Researcher: A lone histidine sits in a largely helical site on our target, DNA-directed RNA polymerase subunit Rpo4 from Methanobacteriaceae.

The target sequence is: MIGKKVIETDPITVADVKTMLGGLSESYDLTYEQNLALDHATKFSKLEVESADKLVEELQEIVKKTQAIKIADVMPLDLADLRLIFAKERGSHKKEELEQVLEVVNKYRE

The starting minibinder, 91 residues in three helices, is: GEEEVREEVLGVVKALIAVMIEQSKLSEEEKEENYQRILEEMEKLADDVLEEVFSAMGEDASEEEIERRFELFILIGTSEALIQIKFIRQQ

A model of the two together, with the target as the first chain:
Amino acid sequence: MIGKKVIETDPITVADVKTMLGGLSESYDLTYEQNLALDHATKFSKLEVESADKLVEELQEIVKKTQAIKIADVMPLDLADLRLIFAKERGSHKKEELEQVLEVVNKYRE
Amino acid sequence: GEEEVREEVLGVVKALIAVMIEQSKLSEEEKEENYQRILEEMEKLADDVLEEVFSAMGEDASEEEIERRFELFILIGTSEALIQIKFIRQQ
């Protein structure tokens, strides 16, 4: 952290990883590690990248961008899921705010 | 169990770190430094998230609830790793 060069980019979703590695696999045989990451992203990605981007943008009306990314990756089913996502986050959200988050998420579940 | 799920998450995290670093224009020394730093952070985070999942599980949890909470641990842990890694996109 201090005095060292670190990779600085915007945070990305699991959907982005799937798209990136899926695209790479069209041109190359992936390494073992790349296949492991692609298999994970394929198995657990809940949304197409376009939908994930829109969901992250919409959720930012209620939560921070990093929180929105976690929500898009997890696609929580209920308040209990959301509370686990927020368990180590700073601050708290009112029940009404969490319900608003679920309403937004549910738009993308179909 | 718990050890199997933790191993699965950290295996994926290591793969994600390796992919991200390979895509970078960093020197080999910088790549190694970033890999070790990120891995150490993710090992601590994985332990914290695992502890939270266990503390939230009731004594009478069904097998279905247990499996769902471990799935949530996998999802939350890998999403947090991606946020900490801050993947390089072509710009």
């Amino acid at each position: 952290m201090i005095g060292k060069k670190v990779i600085e980019t915007d945070p990305i979703t699991v959907a982005d990883v799937k798209t990136m590695l899926g695209g790479l696999s069209e041109s190359y045989d992936l390494t073992y590690e790349q296949n492991l990451a692609l298999d994970h992203a394929t198995k657990f990605s809940k949304l197409e990248v376009e939908s994930a981007d829109k969901l992250v943008e919409e959720l930012q009306e209620i939560v921070k961008k990093t929180q929105a990314i976690k929500i898009a990756d997890v696609m929580p089913l209920d308040l209990a899921d959301l509370r686990l996502i927020f368990a180590k986050e700073r601050g708290s959200h009112k029940k009404e705010e969490l319900e608003q988050v679920l309403e937004v998420v549910n738009k993308y579940r179909e | 169990g718990e050890e199997e799920v933790r191993e699965e998450v950290l295996g994926v995290v290591k793969a994600l770190i390796a992919v991200m670093i390979e895509q970078s224009k960093l020197s080999e020394e910088e790549k190694e430094e970033n890999y070790q730093r990120i891995l150490e952070e993710m090992e601590k985070l994985a332990d914290d998230v695992l502890e939270e999942v266990f503390s939230a599980m009731g004594e009478d949890a069904s097998e279905e609830e247990i499996e769902r909470r471990f799935e949530l641990f996998i999802l939350i842990g890998t999403s947090e790793a991606l946020i900490q890694i801050k993947f390089i996109r072509q710009q």

Modeller: All the structures and binding effects here come from computation rather than measurement. Each variant changes the binder and is compared with the reference, the best design so far.

Researcher: How does L to M at position 72, with I to F at 74, rank?

Modeller: Below the reference, as predicted. On helix 3, M72 adds target V74 and L84 to its D81 contact, but position 74 leaves target F44 and only grazes H40. Either change could be responsible.

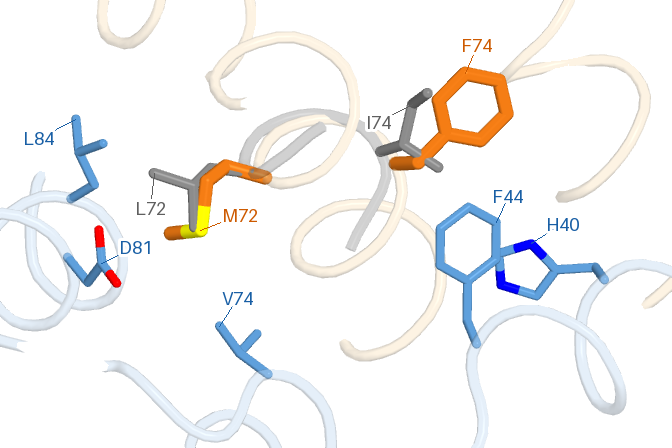
L to M at 72 and I to F at 74 near target F44 and L84, with old side chains gray, new ones orange and target residues blue. Here and below, any dashes link polar atoms that lie close in one sampled model; only those that persist from model to model count as bonds in the text.

Researcher: Would E to F at position 33 hurt the binder's grip?

Modeller: No, predicted binding holds steady. This helix 2 glutamate only brushes target K4, and phenylalanine finds no lasting partner.

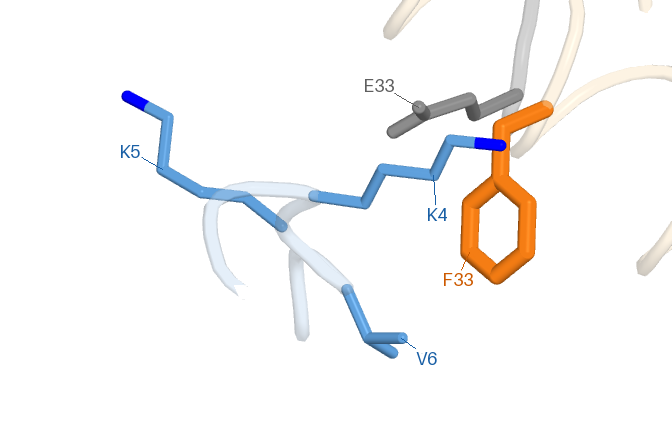
E to F at 33, near target K4, K5 and V6.

Researcher: Keep, cut or indifferent: E to D at position 71, with K to F at 86?

Modeller: Cut; modelled binding worsens. The shorter D71 rests against target F44 and loses the salt bridge to K46. Farther along helix 3, position 86 loses its backbone hydrogen bond to target T9. Either loss might matter.

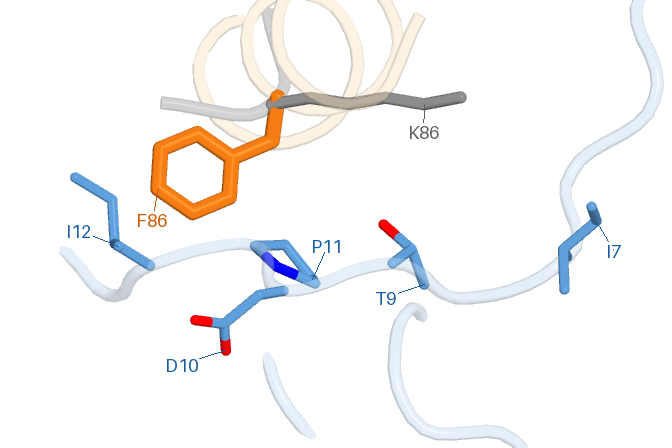
K to F at 86, near target T9 and D10.

Researcher: With R to H at position 68, is binding tightened or loosened?

Modeller: Tightened, by the prediction, so this becomes the reference. Arginine forms a salt bridge with target D81; histidine hydrogen-bonds to it and lies against both D81 and L77. A compact polar ring may suit that mixed surface better.

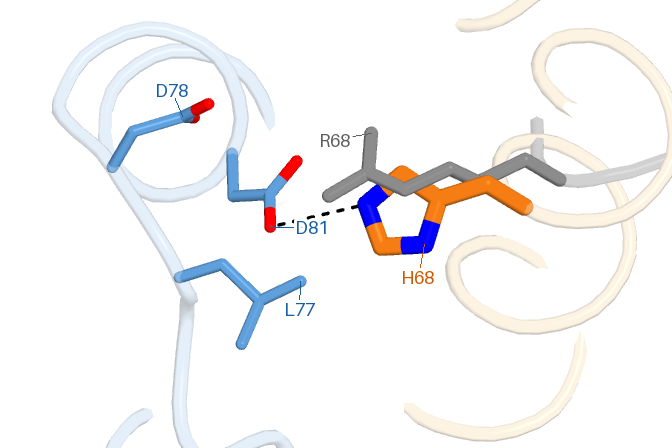
R to H at 68, near target L77 and D81.

Researcher: Would A to V at position 15, with K to N at 86, bind less well?

Modeller: No, about as well in the model. On helix 1, V15 meets target E33 and L36 as alanine does. N86 gains a hydrogen bond to the target's D10 backbone, with no net benefit for the pair.

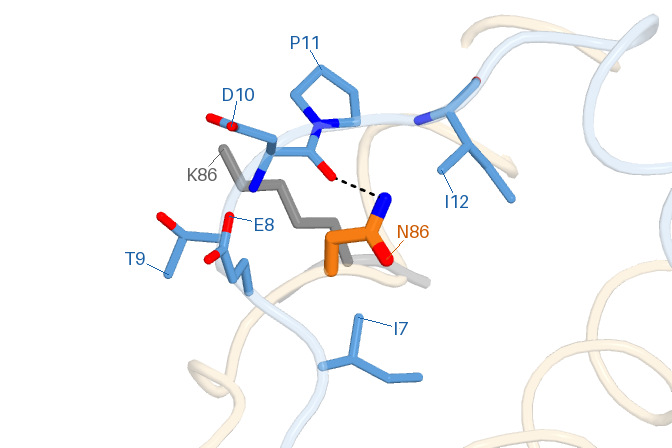
K to N at 86, near target T9 and D10.

Researcher: How does V to M at position 49 alter the interaction?

Modeller: It leaves the computed interaction unaltered. Neither side chain at this helix 2 position stays in touch with the target.

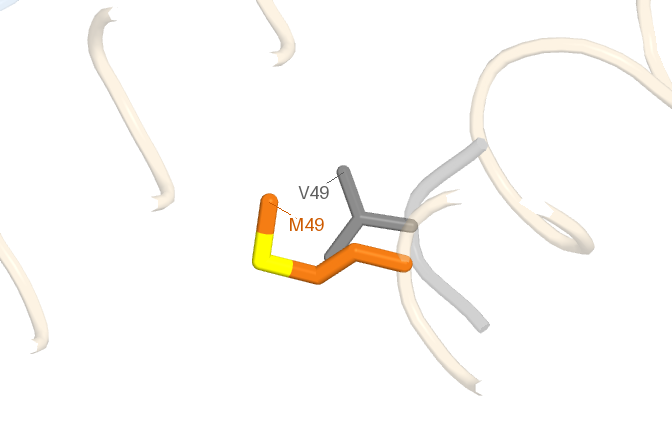
V to M at 49, with no target residue close enough to show.

Researcher: Where does A to F at position 15 rank?

Modeller: Below the reference in predicted binding. The ring meets the same target residues, E33 and L36, while binder M20 loses target I12. Since valine is tolerated in a paired variant, phenylalanine may simply be too bulky.

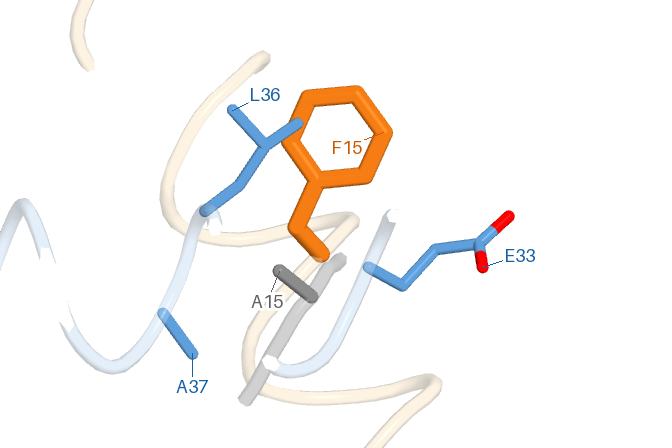
A to F at 15, near target E33, L36 and A37.

Researcher: Would K to M at position 86 weaken the grip?

Modeller: No, binding is expected to hold. Methionine trades a glancing contact with target T9 for packing against I12, but binder M20 loses that same partner, perhaps cancelling the gain.

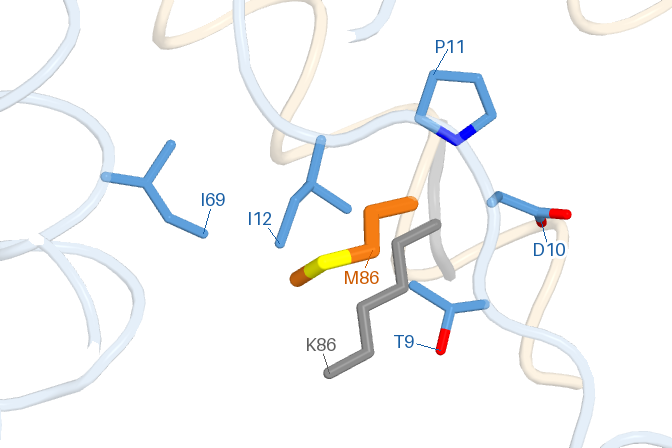
K to M at 86, near target T9 and I12.

Researcher: What is your call on S to F at position 79?

Modeller: Cut; predicted binding worsens sharply. Midway along helix 3, serine nestles against target K70 and D73 and hydrogen-bonds to the latter. Phenylalanine touches target P11, I69 and K70 but has no hydroxyl, and its packing apparently cannot replace that bond.

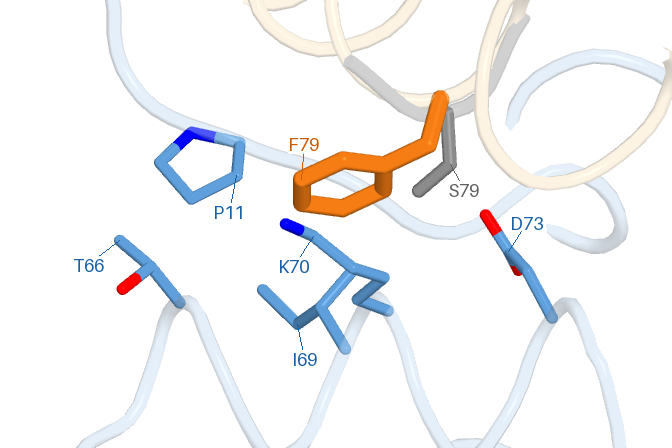
S to F at 79, near target I69, K70 and D73.

Researcher: Does H to Y at position 68, with Q to N at 90, tighten or loosen binding?

Modeller: It loosens it greatly, in the model. Tyrosine keeps histidine's contacts with target L77 and D81, and position 90, at the end of helix 3, only skims the target either way. The contacts don't explain the drop.

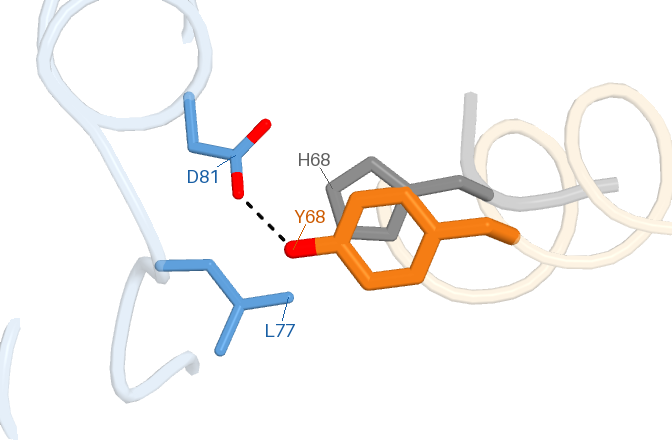
H to Y at 68, near target L77 and D81.

Researcher: Would A to L at position 56, with L to V at 72, bind less well?

Modeller: No, it is predicted to bind better, and both changes carry forward. From helix 2, L56 reaches target A80 and L84, where alanine has no stable contact. Position 72 moves from target D81 to V74 and L84, and binder R69 gains salt bridges to target D78 and D81. Better coverage of that hydrophobic patch plausibly helps, though neither change can take sole credit.

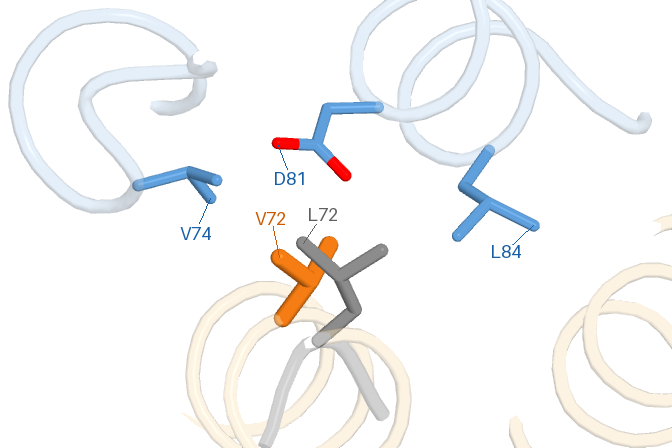
L to V at 72, near target V74, D81 and L84.

Researcher: What does R to S at position 89 do to the interaction?

Modeller: It leaves predicted binding about the same. Arginine grazes target I12, whereas serine touches target I7 and hydrogen-bonds to its backbone. A bond so near the binder's end may be worth little.

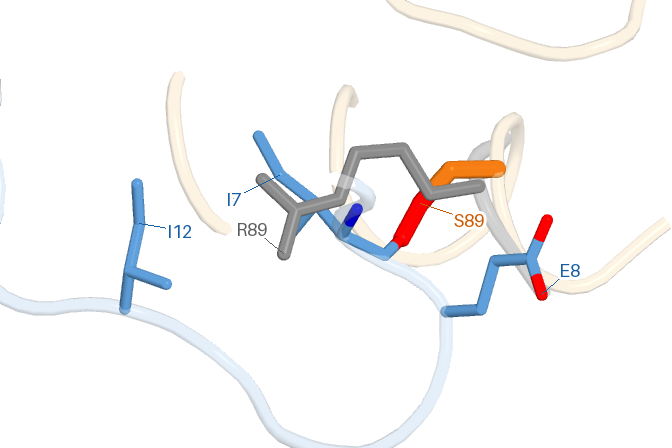
R to S at 89, near target I7 and I12.

Researcher: How should I to R at position 76 be ranked?

Modeller: Above the reference, by the prediction, and it takes over that role. On helix 3, isoleucine lies against target L84 and I85. Arginine keeps the I85 contact, hydrogen-bonds to the target backbone at L84, I85 and A87, and forms a salt bridge with E89. Carbonyls exposed at a helix end suit a positive hydrogen-bond donor, which probably outweighs the like charge of nearby target K70.

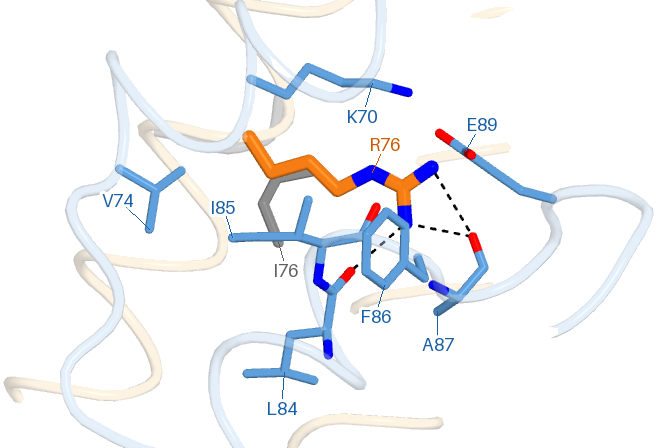
I to R at 76, near target L84, I85, A87 and E89.

Researcher: Would S to W at position 79 hurt the grip?

Modeller: Yes, modelled binding weakens severely. Tryptophan gives up target K70 and the D73 hydrogen bond for V14 and V17, and the binder shifts on the target. As with phenylalanine, a large ring seems a poor substitute for serine.

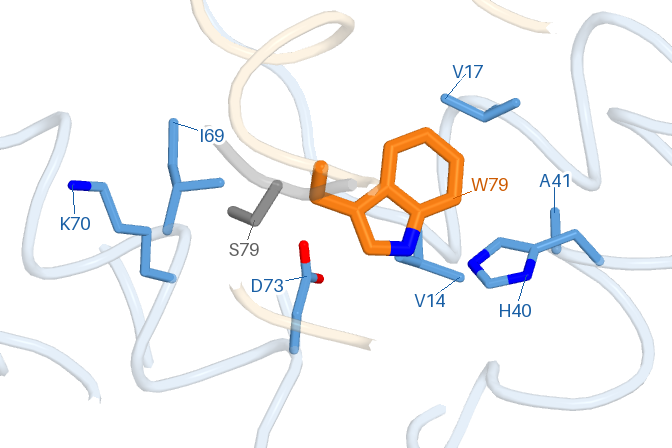
S to W at 79, near target V14, V17 and D73.

Researcher: Keep, cut or indifferent on H to N at position 68?

Modeller: Cut; computed binding is far worse. Asparagine holds neither target L77 nor D81. It can form hydrogen bonds, but probably lacks the reach here.

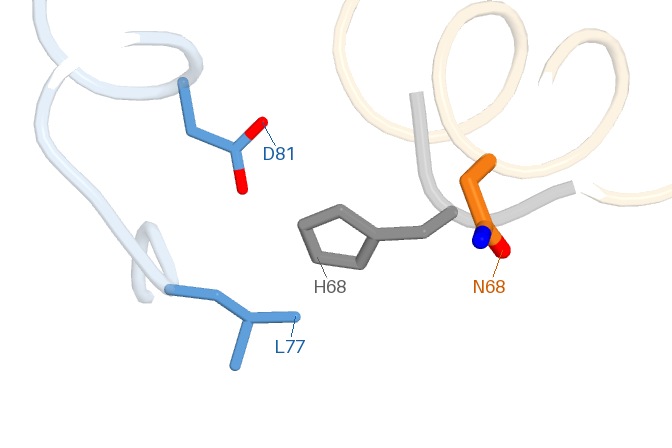
H to N at 68, near target L77 and D81.

Researcher: With L to S at position 75, is binding tighter or looser?

Modeller: Much looser, by the look of the prediction. This helix 3 leucine spans target F44 and V74. Serine keeps V74 and hydrogen-bonds to target K46, but loses F44, and the binder repositions. The polar bond seems a poor trade for hydrophobic packing.

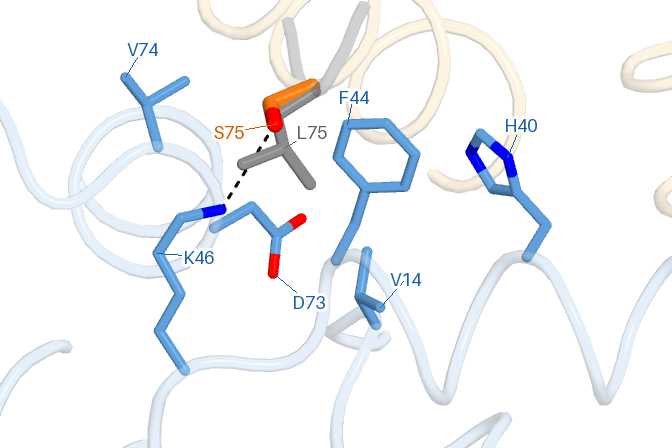
L to S at 75, near target F44, K46 and V74.

Researcher: Would K to G at position 86, with R to K at 89, bind less well?

Modeller: Yes, far less well in the model. In this reference, K86 lies along target T9, D10 and P11, which glycine hardly reaches, while K89 settles against target I12. Binder E52 and V53 also lose target L84. Glycine may cost both packing and helix stability, but its effect isn't isolated.

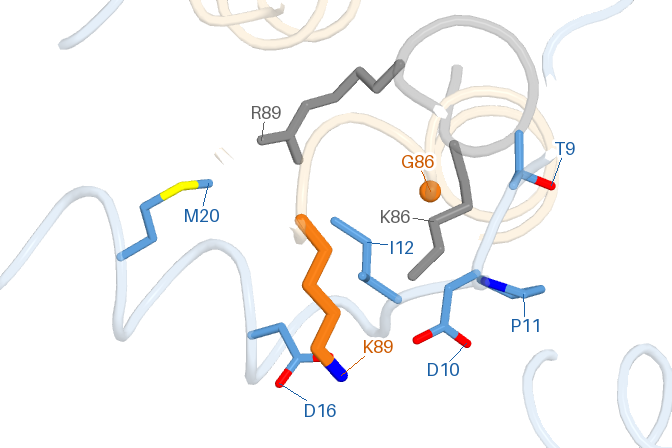
K to G at 86 and R to K at 89, near target T9, D10, P11 and I12.

Researcher: How does F to V at position 87 alter the interaction?

Modeller: The predicted interaction is essentially unaltered. F87 touches the target in the starting design, but has no lasting contact in this reference, and neither does valine.

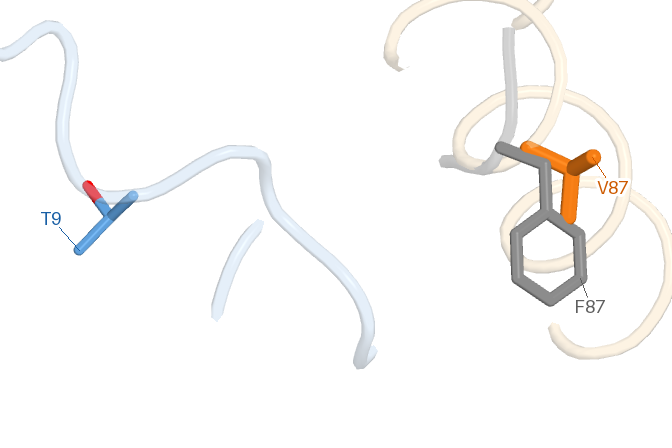
F to V at 87, near target T9.

Researcher: Which design is best overall?

Modeller: The one combining A to L at 56, R to H at 68, L to V at 72 and I to R at 76. It is predicted to bind far better than the start, with a confidently modelled interface.

Its sequence is: GEEEVREEVLGVVKALIAVMIEQSKLSEEEKEENYQRILEEMEKLADDVLEEVFSLMGEDASEEEIEHRFEVFILRGTSEALIQIKFIRQQ

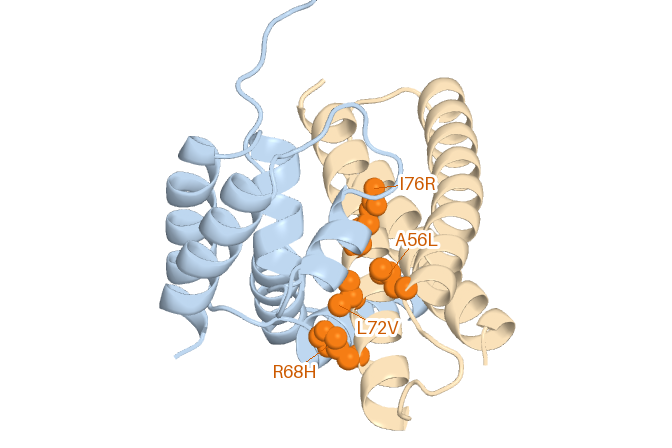
The final complex, with the target pale blue, the binder pale orange and side chains that differ from the start as orange spheres.

Researcher: So what does this target want from a binder?

Modeller: The predictions favor an interface carried by helix 3: histidine at 68 against target L77 and D81, hydrophobic leucine at 75 across target F44 and V74, arginine at 76 for the target's backbone carbonyls and E89, and small, polar serine at 79 for target D73. They also favor L56 and V72 together around target L84. Binder V12 and T78 cover the site's histidine, H40, though no variant tests them.

They argue against large aromatic rings at binder positions 15 and 79, and against short polar side chains at 68 and 75. Tyrosine at 68, aspartate at 71, methionine at 72, phenylalanine at 74, and glycine or phenylalanine at 86 are suspect, but appear only in paired changes. The single changes at 33, 49, 87 and 89 make little predicted difference.